Scientist: The target is a GIY-YIG domain-containing protein: MEQRWFVYLLECLDGSYYAGVTTDVDKRMNAHAEGKGSKYVYSKGFKKLIAAIPCKNKSEACKAEYKIKQLSKKEKLEWFNNRNV

The starting design is a 67-residue minibinder: MEKIKLVERKRRKNVSVYIFRQGKNYYQLSYNPKHKVSWILLYMSNGGLLVIDDEEMAKKLFELALQ

The predicted pose of the binder on its target:
């Protein structure tokens, strides 16, 4: 059975954005909220989940994550807004 | 528009979880009071998932959870 992959965007307490991938958005947000998600989010503090978009497979999710991490804060949000339709 | 109704409360270690039903769809509000962080997911009957990033909806769901 093939798992559904998502790429997601969250906001940290300092206003920065963090992009990641997961097969279970709720479980991943719970990990971030408990300080167990990533070193970056733990150090900055998880504030808000902004978006999550399904991807065809892991490869596509990882490609999206890589692209998004290279974008400015404004461009990260625009990337997700253009895909949320 | 169907009313949103709280149908389940549950607790994880540091996260309170509230499940709401609206017609055939479900909202999940998850809240960590220690760090004051929350996330809201809409599970649709077609199997879809949406992140709800709307302050007015968040306020409404919190009000329903605390009734």
């Amino acid at each position: 059975m093939e798992q559904r992959w998502f790429v997601y965007l969250l906001e940290c307490l300092d206003g920065s954005y963090y992009a990641g991938v997961t097969t279970d958005v709720d479980k991943r947000m719970n990990a971030h909220a408990e300080g167990k998600g990533s070193k970056y989010v733990y150090s900055k503090g998880f504030k808000k989940l902004i978006a999550a978009i399904p991807c065809k497979n892991k490869s596509e999710a990882c490609k999206a994550e890589y692209k998004i991490k290279q974008l400015s804060k404004k461009e990260k949000l625009e990337w997700f807004n253009n895909r949320n339709v | 528009m169907e009313k949103i109704k709280l149908v389940e409360r549950k607790r994880r270690k540091n996260v309170s979880v509230y499940i709401f039903r609206q017609g055939k769809n479900y909202y999940q509000l998850s809240y960590n009071p220690k760090h004051k962080v929350s996330w809201i997911l809409l599970y649709m009957s077609n199997g879809g998932l949406l992140v709800i990033d709307d302050e007015e909806m968040a306020k409404k769901l919190f009000e329903l959870a605390l009734q």

Where do they meet?

Colleague: The binder's strands lie against a helix and neighboring strands of the target. Binder Q28 and W39 hydrogen-bond to target D26 on the helix, while binder L49 and V51 reach strand residues, including target F6 and A52. All structures and binding changes here are computed predictions, not measurements.

Scientist: The first candidate has Y to W at position 43, where the binder's tyrosine grazes target D26. What happens?

Colleague: Predicted affinity is higher. W43 rests against target F6, suggesting that the larger ring makes useful aromatic contact, and binder R12 switches its salt bridge from target D26 to D24. This becomes the template, the design that further mutations build on.

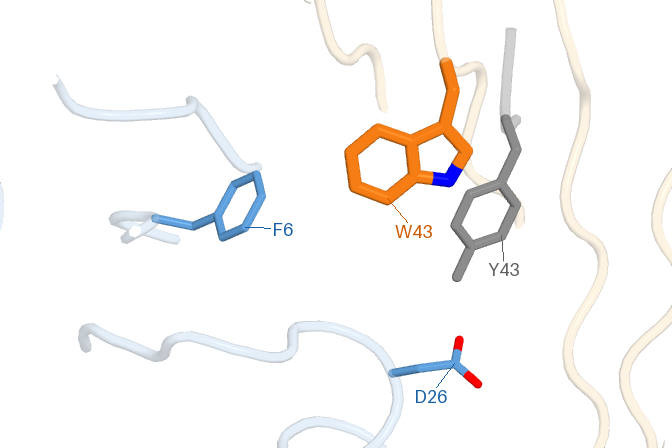
Y to W at position 43, with the old side chain gray, the new one orange, and target F6 and D26 blue. The close-ups each come from a single predicted structure, whose polar contacts are dashed; the description keeps to bonds found in a majority of the models.

Scientist: Next come R to H at position 12, W to T at 39 and V to I at 51. R12 pairs with target D24, W39 lies along the target helix, and V51 contacts target L49 through A52.

Colleague: Predicted affinity is far lower, and the binder has no reliable placement. Threonine probably cannot cover the helix as tryptophan does, though any of these mutations could contribute.

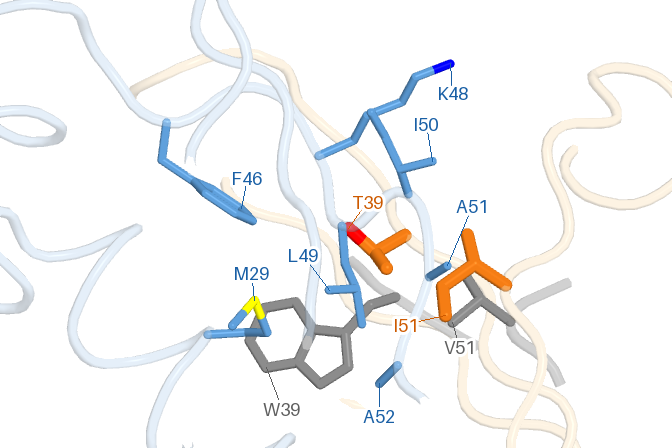
V to I at position 51 and W to T at 39, with target M29, F46 and K48 through A52.

Scientist: What about G to L at position 47, L to V at 49 and V to A at 51? Along this binder strand, G47 brushes target R4 and P54, L49 meets target F6 and A52, and V51 covers target L49 through A52.

Colleague: This candidate is predicted to bind much more weakly. L47 finds no steady partner, V49 loses target A52, A51 loses target I50, and binder W43 leaves target F6. The shorter side chains may leave this hydrophobic patch underfilled.

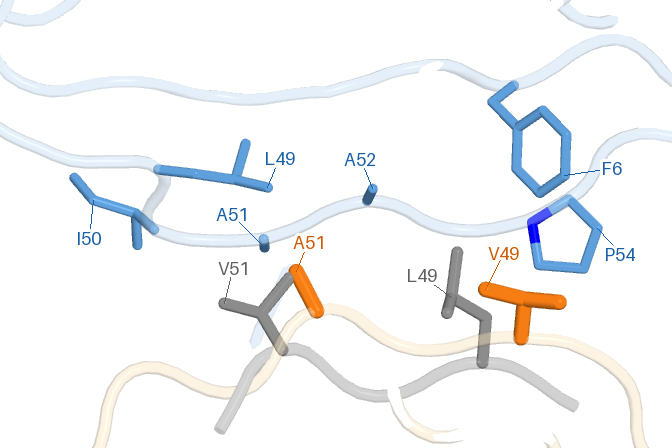
V to A at position 51 and L to V at 49, with target F6, L49 through A52, and P54.

Scientist: Binder V37 touches target F46, and loop residue D53 forms a salt bridge with target K48. How do V to Y at position 37 and D to W at 53 fare?

Colleague: Predicted affinity is much lower. No dependable arrangement emerges, so crowding by the bulky rings is only a guess.

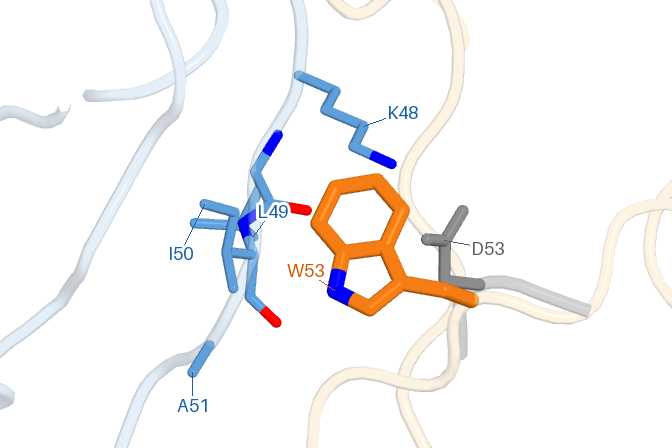
D to W at position 53, overlaid on the template's pose, with target K48 through A51.

Scientist: Take V to A at position 17, N to E at 32 and L to M at 49. V17 skims target D26, N32 hydrogen-bonds to target N30 and E34, and binder L49 contacts target F6 and A52.

Colleague: Much weaker binding is predicted, with the binder's position uncertain. Glutamate might repel target E34, but its effect isn't isolated.

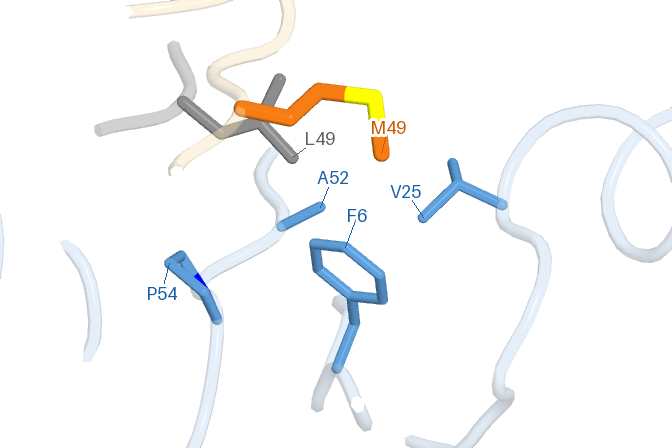
L to M at position 49, overlaid on the template's pose, with target F6, V25, A52 and P54.

Scientist: And N to D at position 14, W to F at 39 and L to F at 41? Loop residue N14 hydrogen-bonds to target N30 and E34, W39 bonds to target D26, and L41 touches target V25.

Colleague: Predicted affinity is far lower, and the complex is poorly defined. Phenylalanine cannot donate tryptophan's hydrogen bond, and aspartate brings negative charge toward target E34. Either could matter.

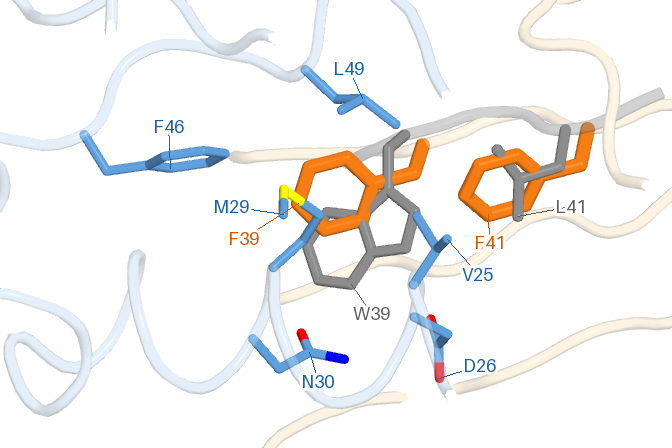
W to F at position 39 and L to F at 41, with target residues including V25, D26, M29 and N30.

Scientist: Binder S30 hydrogen-bonds to target D26, and binder L49 sits against target F6 and A52. What follows from S to P at position 30 and L to Q at 49?

Colleague: The candidate is predicted to bind far more weakly, without a trustworthy pose. Proline may disrupt the strand, and polar glutamine probably suits the hydrophobic patch poorly.

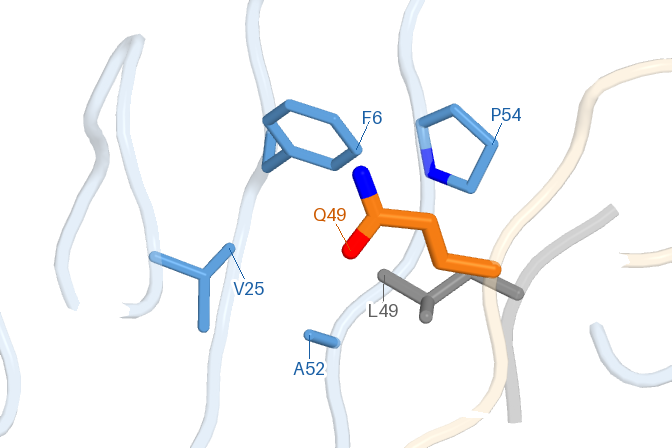
L to Q at position 49, overlaid on the template's pose, with target F6, V25, A52 and P54.

Scientist: Consider N to S at position 32 and H to F at 35. N32 bonds to target N30 and E34, while loop residue H35 touches target A33 and hydrogen-bonds to E34.

Colleague: Here predicted affinity is lower. S32 only grazes target N30, and F35 lies against target A33 and E34 without a hydrogen bond. Lost polar contacts are the likely cost.

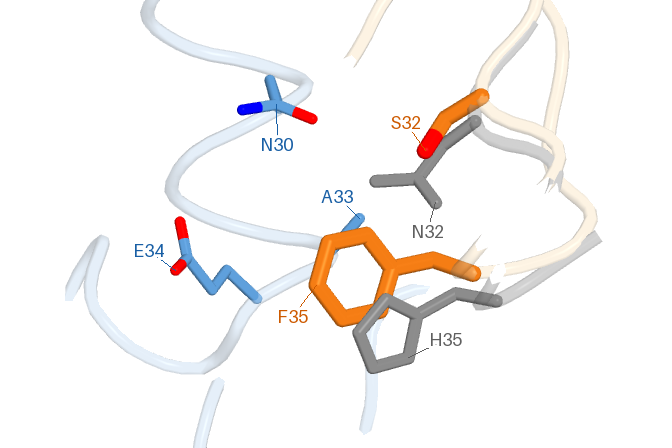
H to F at position 35 and N to S at 32, with target N30, A33 and E34.

Scientist: What of Q to H at position 28, W to R at 39 and D to E at 53? Q28 and W39 bond to target D26, and D53 pairs with target K48.

Colleague: Predicted affinity is much lower, with no convincing placement. Arginine could in principle pair with target D26, but may not replace tryptophan's broad ring. The other mutations cloud that reading.

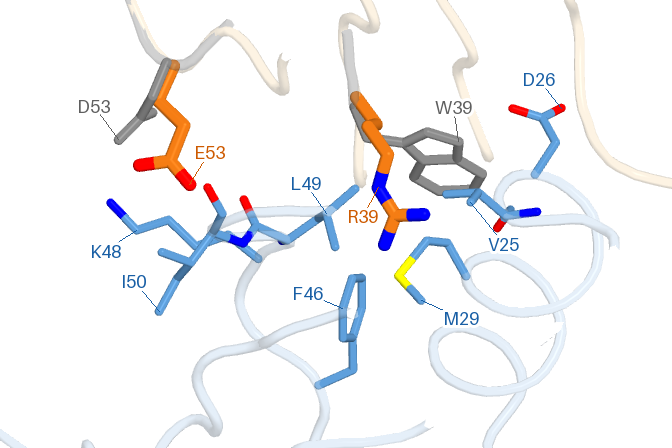
W to R at position 39 and D to E at 53, overlaid on the template's pose, with target residues including D26, M29 and K48.

Scientist: How about V to H at position 17 alone? That valine lightly touches target D26.

Colleague: It is predicted to bind more weakly. H17 presses against target D26, and binder S30 loses its hydrogen bond there. The ring may disturb the polar contacts around that aspartate.

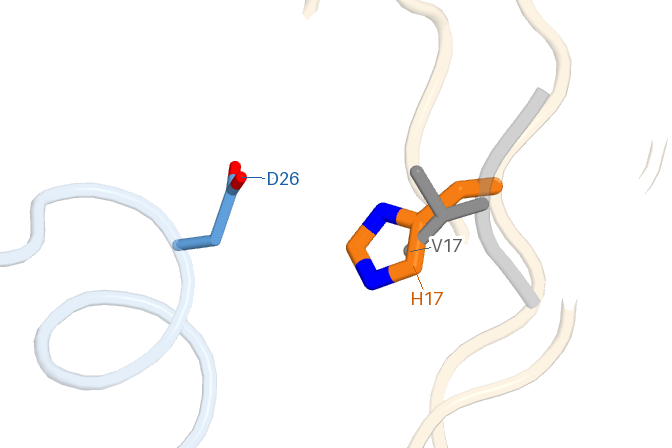
V to H at position 17, with target D26.

Scientist: Now R to I at position 12 and N to K at 14. R12 pairs with target D24, and N14 bonds to target N30 and E34.

Colleague: Together they give lower predicted affinity. I12 has no lasting contact and K14 merely brushes target E34, so the missing salt bridge and hydrogen bonds plausibly explain it.

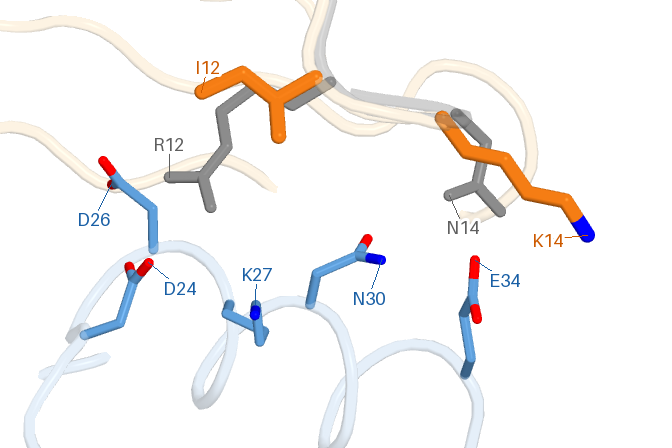
N to K at position 14 and R to I at 12, with target residues including D24, N30 and E34.

Scientist: Binder M44 has no steady target contact, while D53 pairs with target K48. What about M to K at position 44 and D to H at 53?

Colleague: This candidate is predicted to bind more tightly, and both mutations enter the template. H53 gives up the salt bridge, rests on target I50 and hydrogen-bonds to its backbone, while K44 just reaches target V85. The histidine's fit may help, but neither mutation is tested alone.

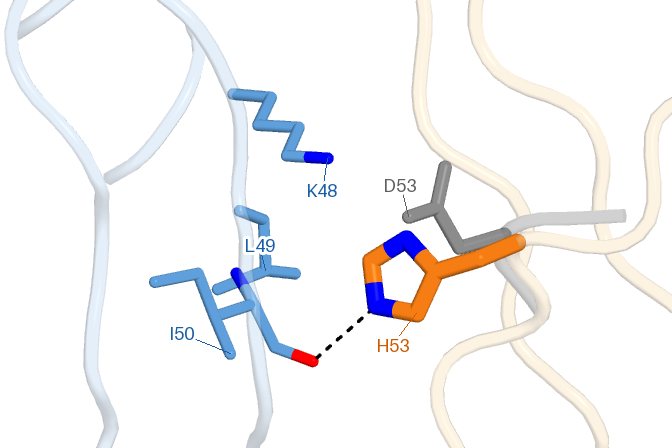
D to H at position 53, with target K48, L49 and I50.

Scientist: Then come S to K at position 30 and L to F at 49. The serine bonds to target D26, and the leucine meets target F6 and A52.

Colleague: Predicted affinity is far lower, and the binding geometry is unresolved. Both replacements look chemically compatible with their neighbors, so size may be the problem.

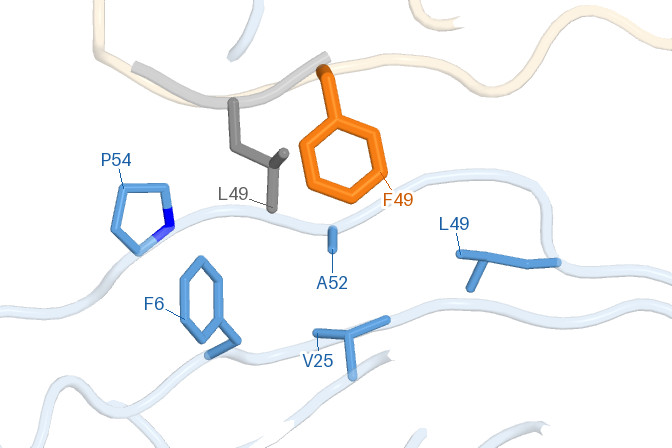
L to F at position 49, with target F6, V25, L49, A52 and P54.

Scientist: What about S to A at position 30, H to K at 35 and K to L at 44? S30 bonds to target D26, H35 touches target A33 and E34, and K44 grazes target V85.

Colleague: Predicted affinity is higher, making this the template. A30 scarcely reaches target D26, so serine's hydrogen bond appears dispensable. K35 lies against target E34, L44 has no steady partner, and binder L49 gains target P54. Lysine's charge may suit the glutamate, though the credit cannot be assigned.

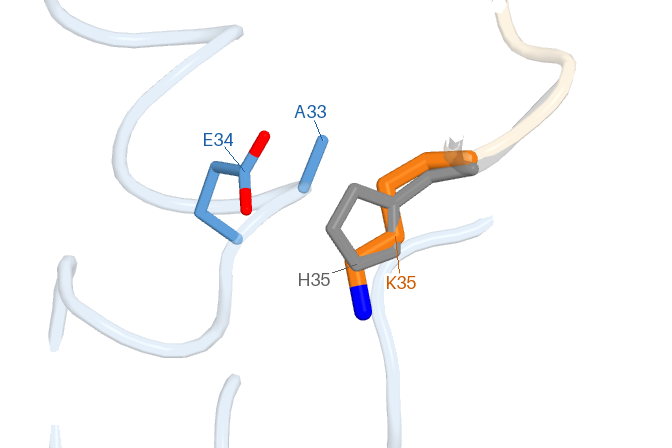
H to K at position 35, with target A33 and E34.

Scientist: Next are R to K at position 12 and L to M at 49. The arginine pairs with target D24, and the leucine contacts target F6, A52 and P54.

Colleague: The prediction is weaker binding. K12 loses the salt bridge, and M49 keeps target F6 and A52 but loses P54. Reach and shape seem to matter even when charge and hydrophobicity are preserved.

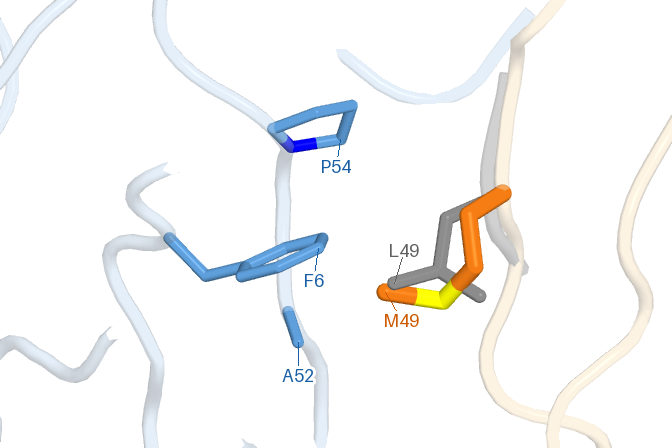
L to M at position 49, with target F6, A52 and P54.

Scientist: And Q to L at position 28, whose glutamine hydrogen-bonds to target D26?

Colleague: Predicted affinity is far lower from this mutation alone, with no reliable pose. Leucine's side chain cannot hydrogen-bond, which suggests that glutamine is an important anchor.

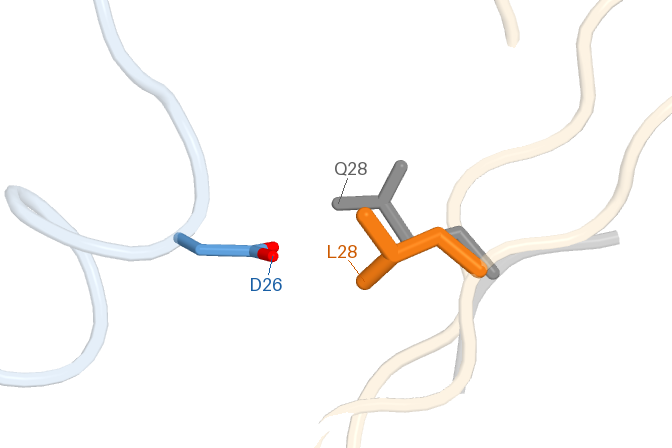
Q to L at position 28, overlaid on the template's pose, with target D26.

Scientist: Which design comes out best overall?

Colleague: The template carrying A30, K35, W43, L44 and H53: MEKIKLVERKRRKNVSVYIFRQGKNYYQLAYNPKKKVSWILLWLSNGGLLVIHDEEMAKKLFELALQ

It is predicted to bind much more tightly than the starting design, with a confidently modelled interface.

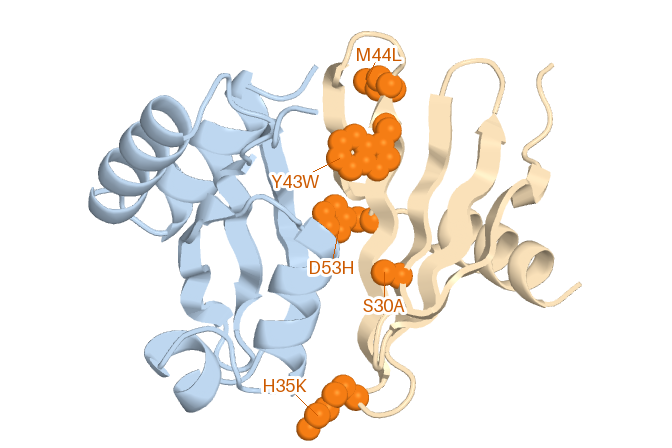
The final complex, with the target pale blue, the binder pale orange, and side chains that differ from the start as orange spheres.

Scientist: So what does this target want from a binder?

Colleague: Around the target helix, the predictions favor hydrogen-bond donors and positive charge: binder Q28 and W39 at target D26, binder R12 at target D24, and binder N14, N32 and K35 near target E34. They also favor fitted hydrophobic side chains, with binder W43 and L49 on target F6, binder L41 on target V25, and binder V51 on target I50, whose backbone bonds to binder H53.

Candidates fare worse in the predictions when they replace binder Q28, W39 or L49, put histidine at position 17, or put proline or lysine at 30, where a small residue seems to fit. Only positions 17, 28 and 43 are tested alone, so the other preferences are more tentative.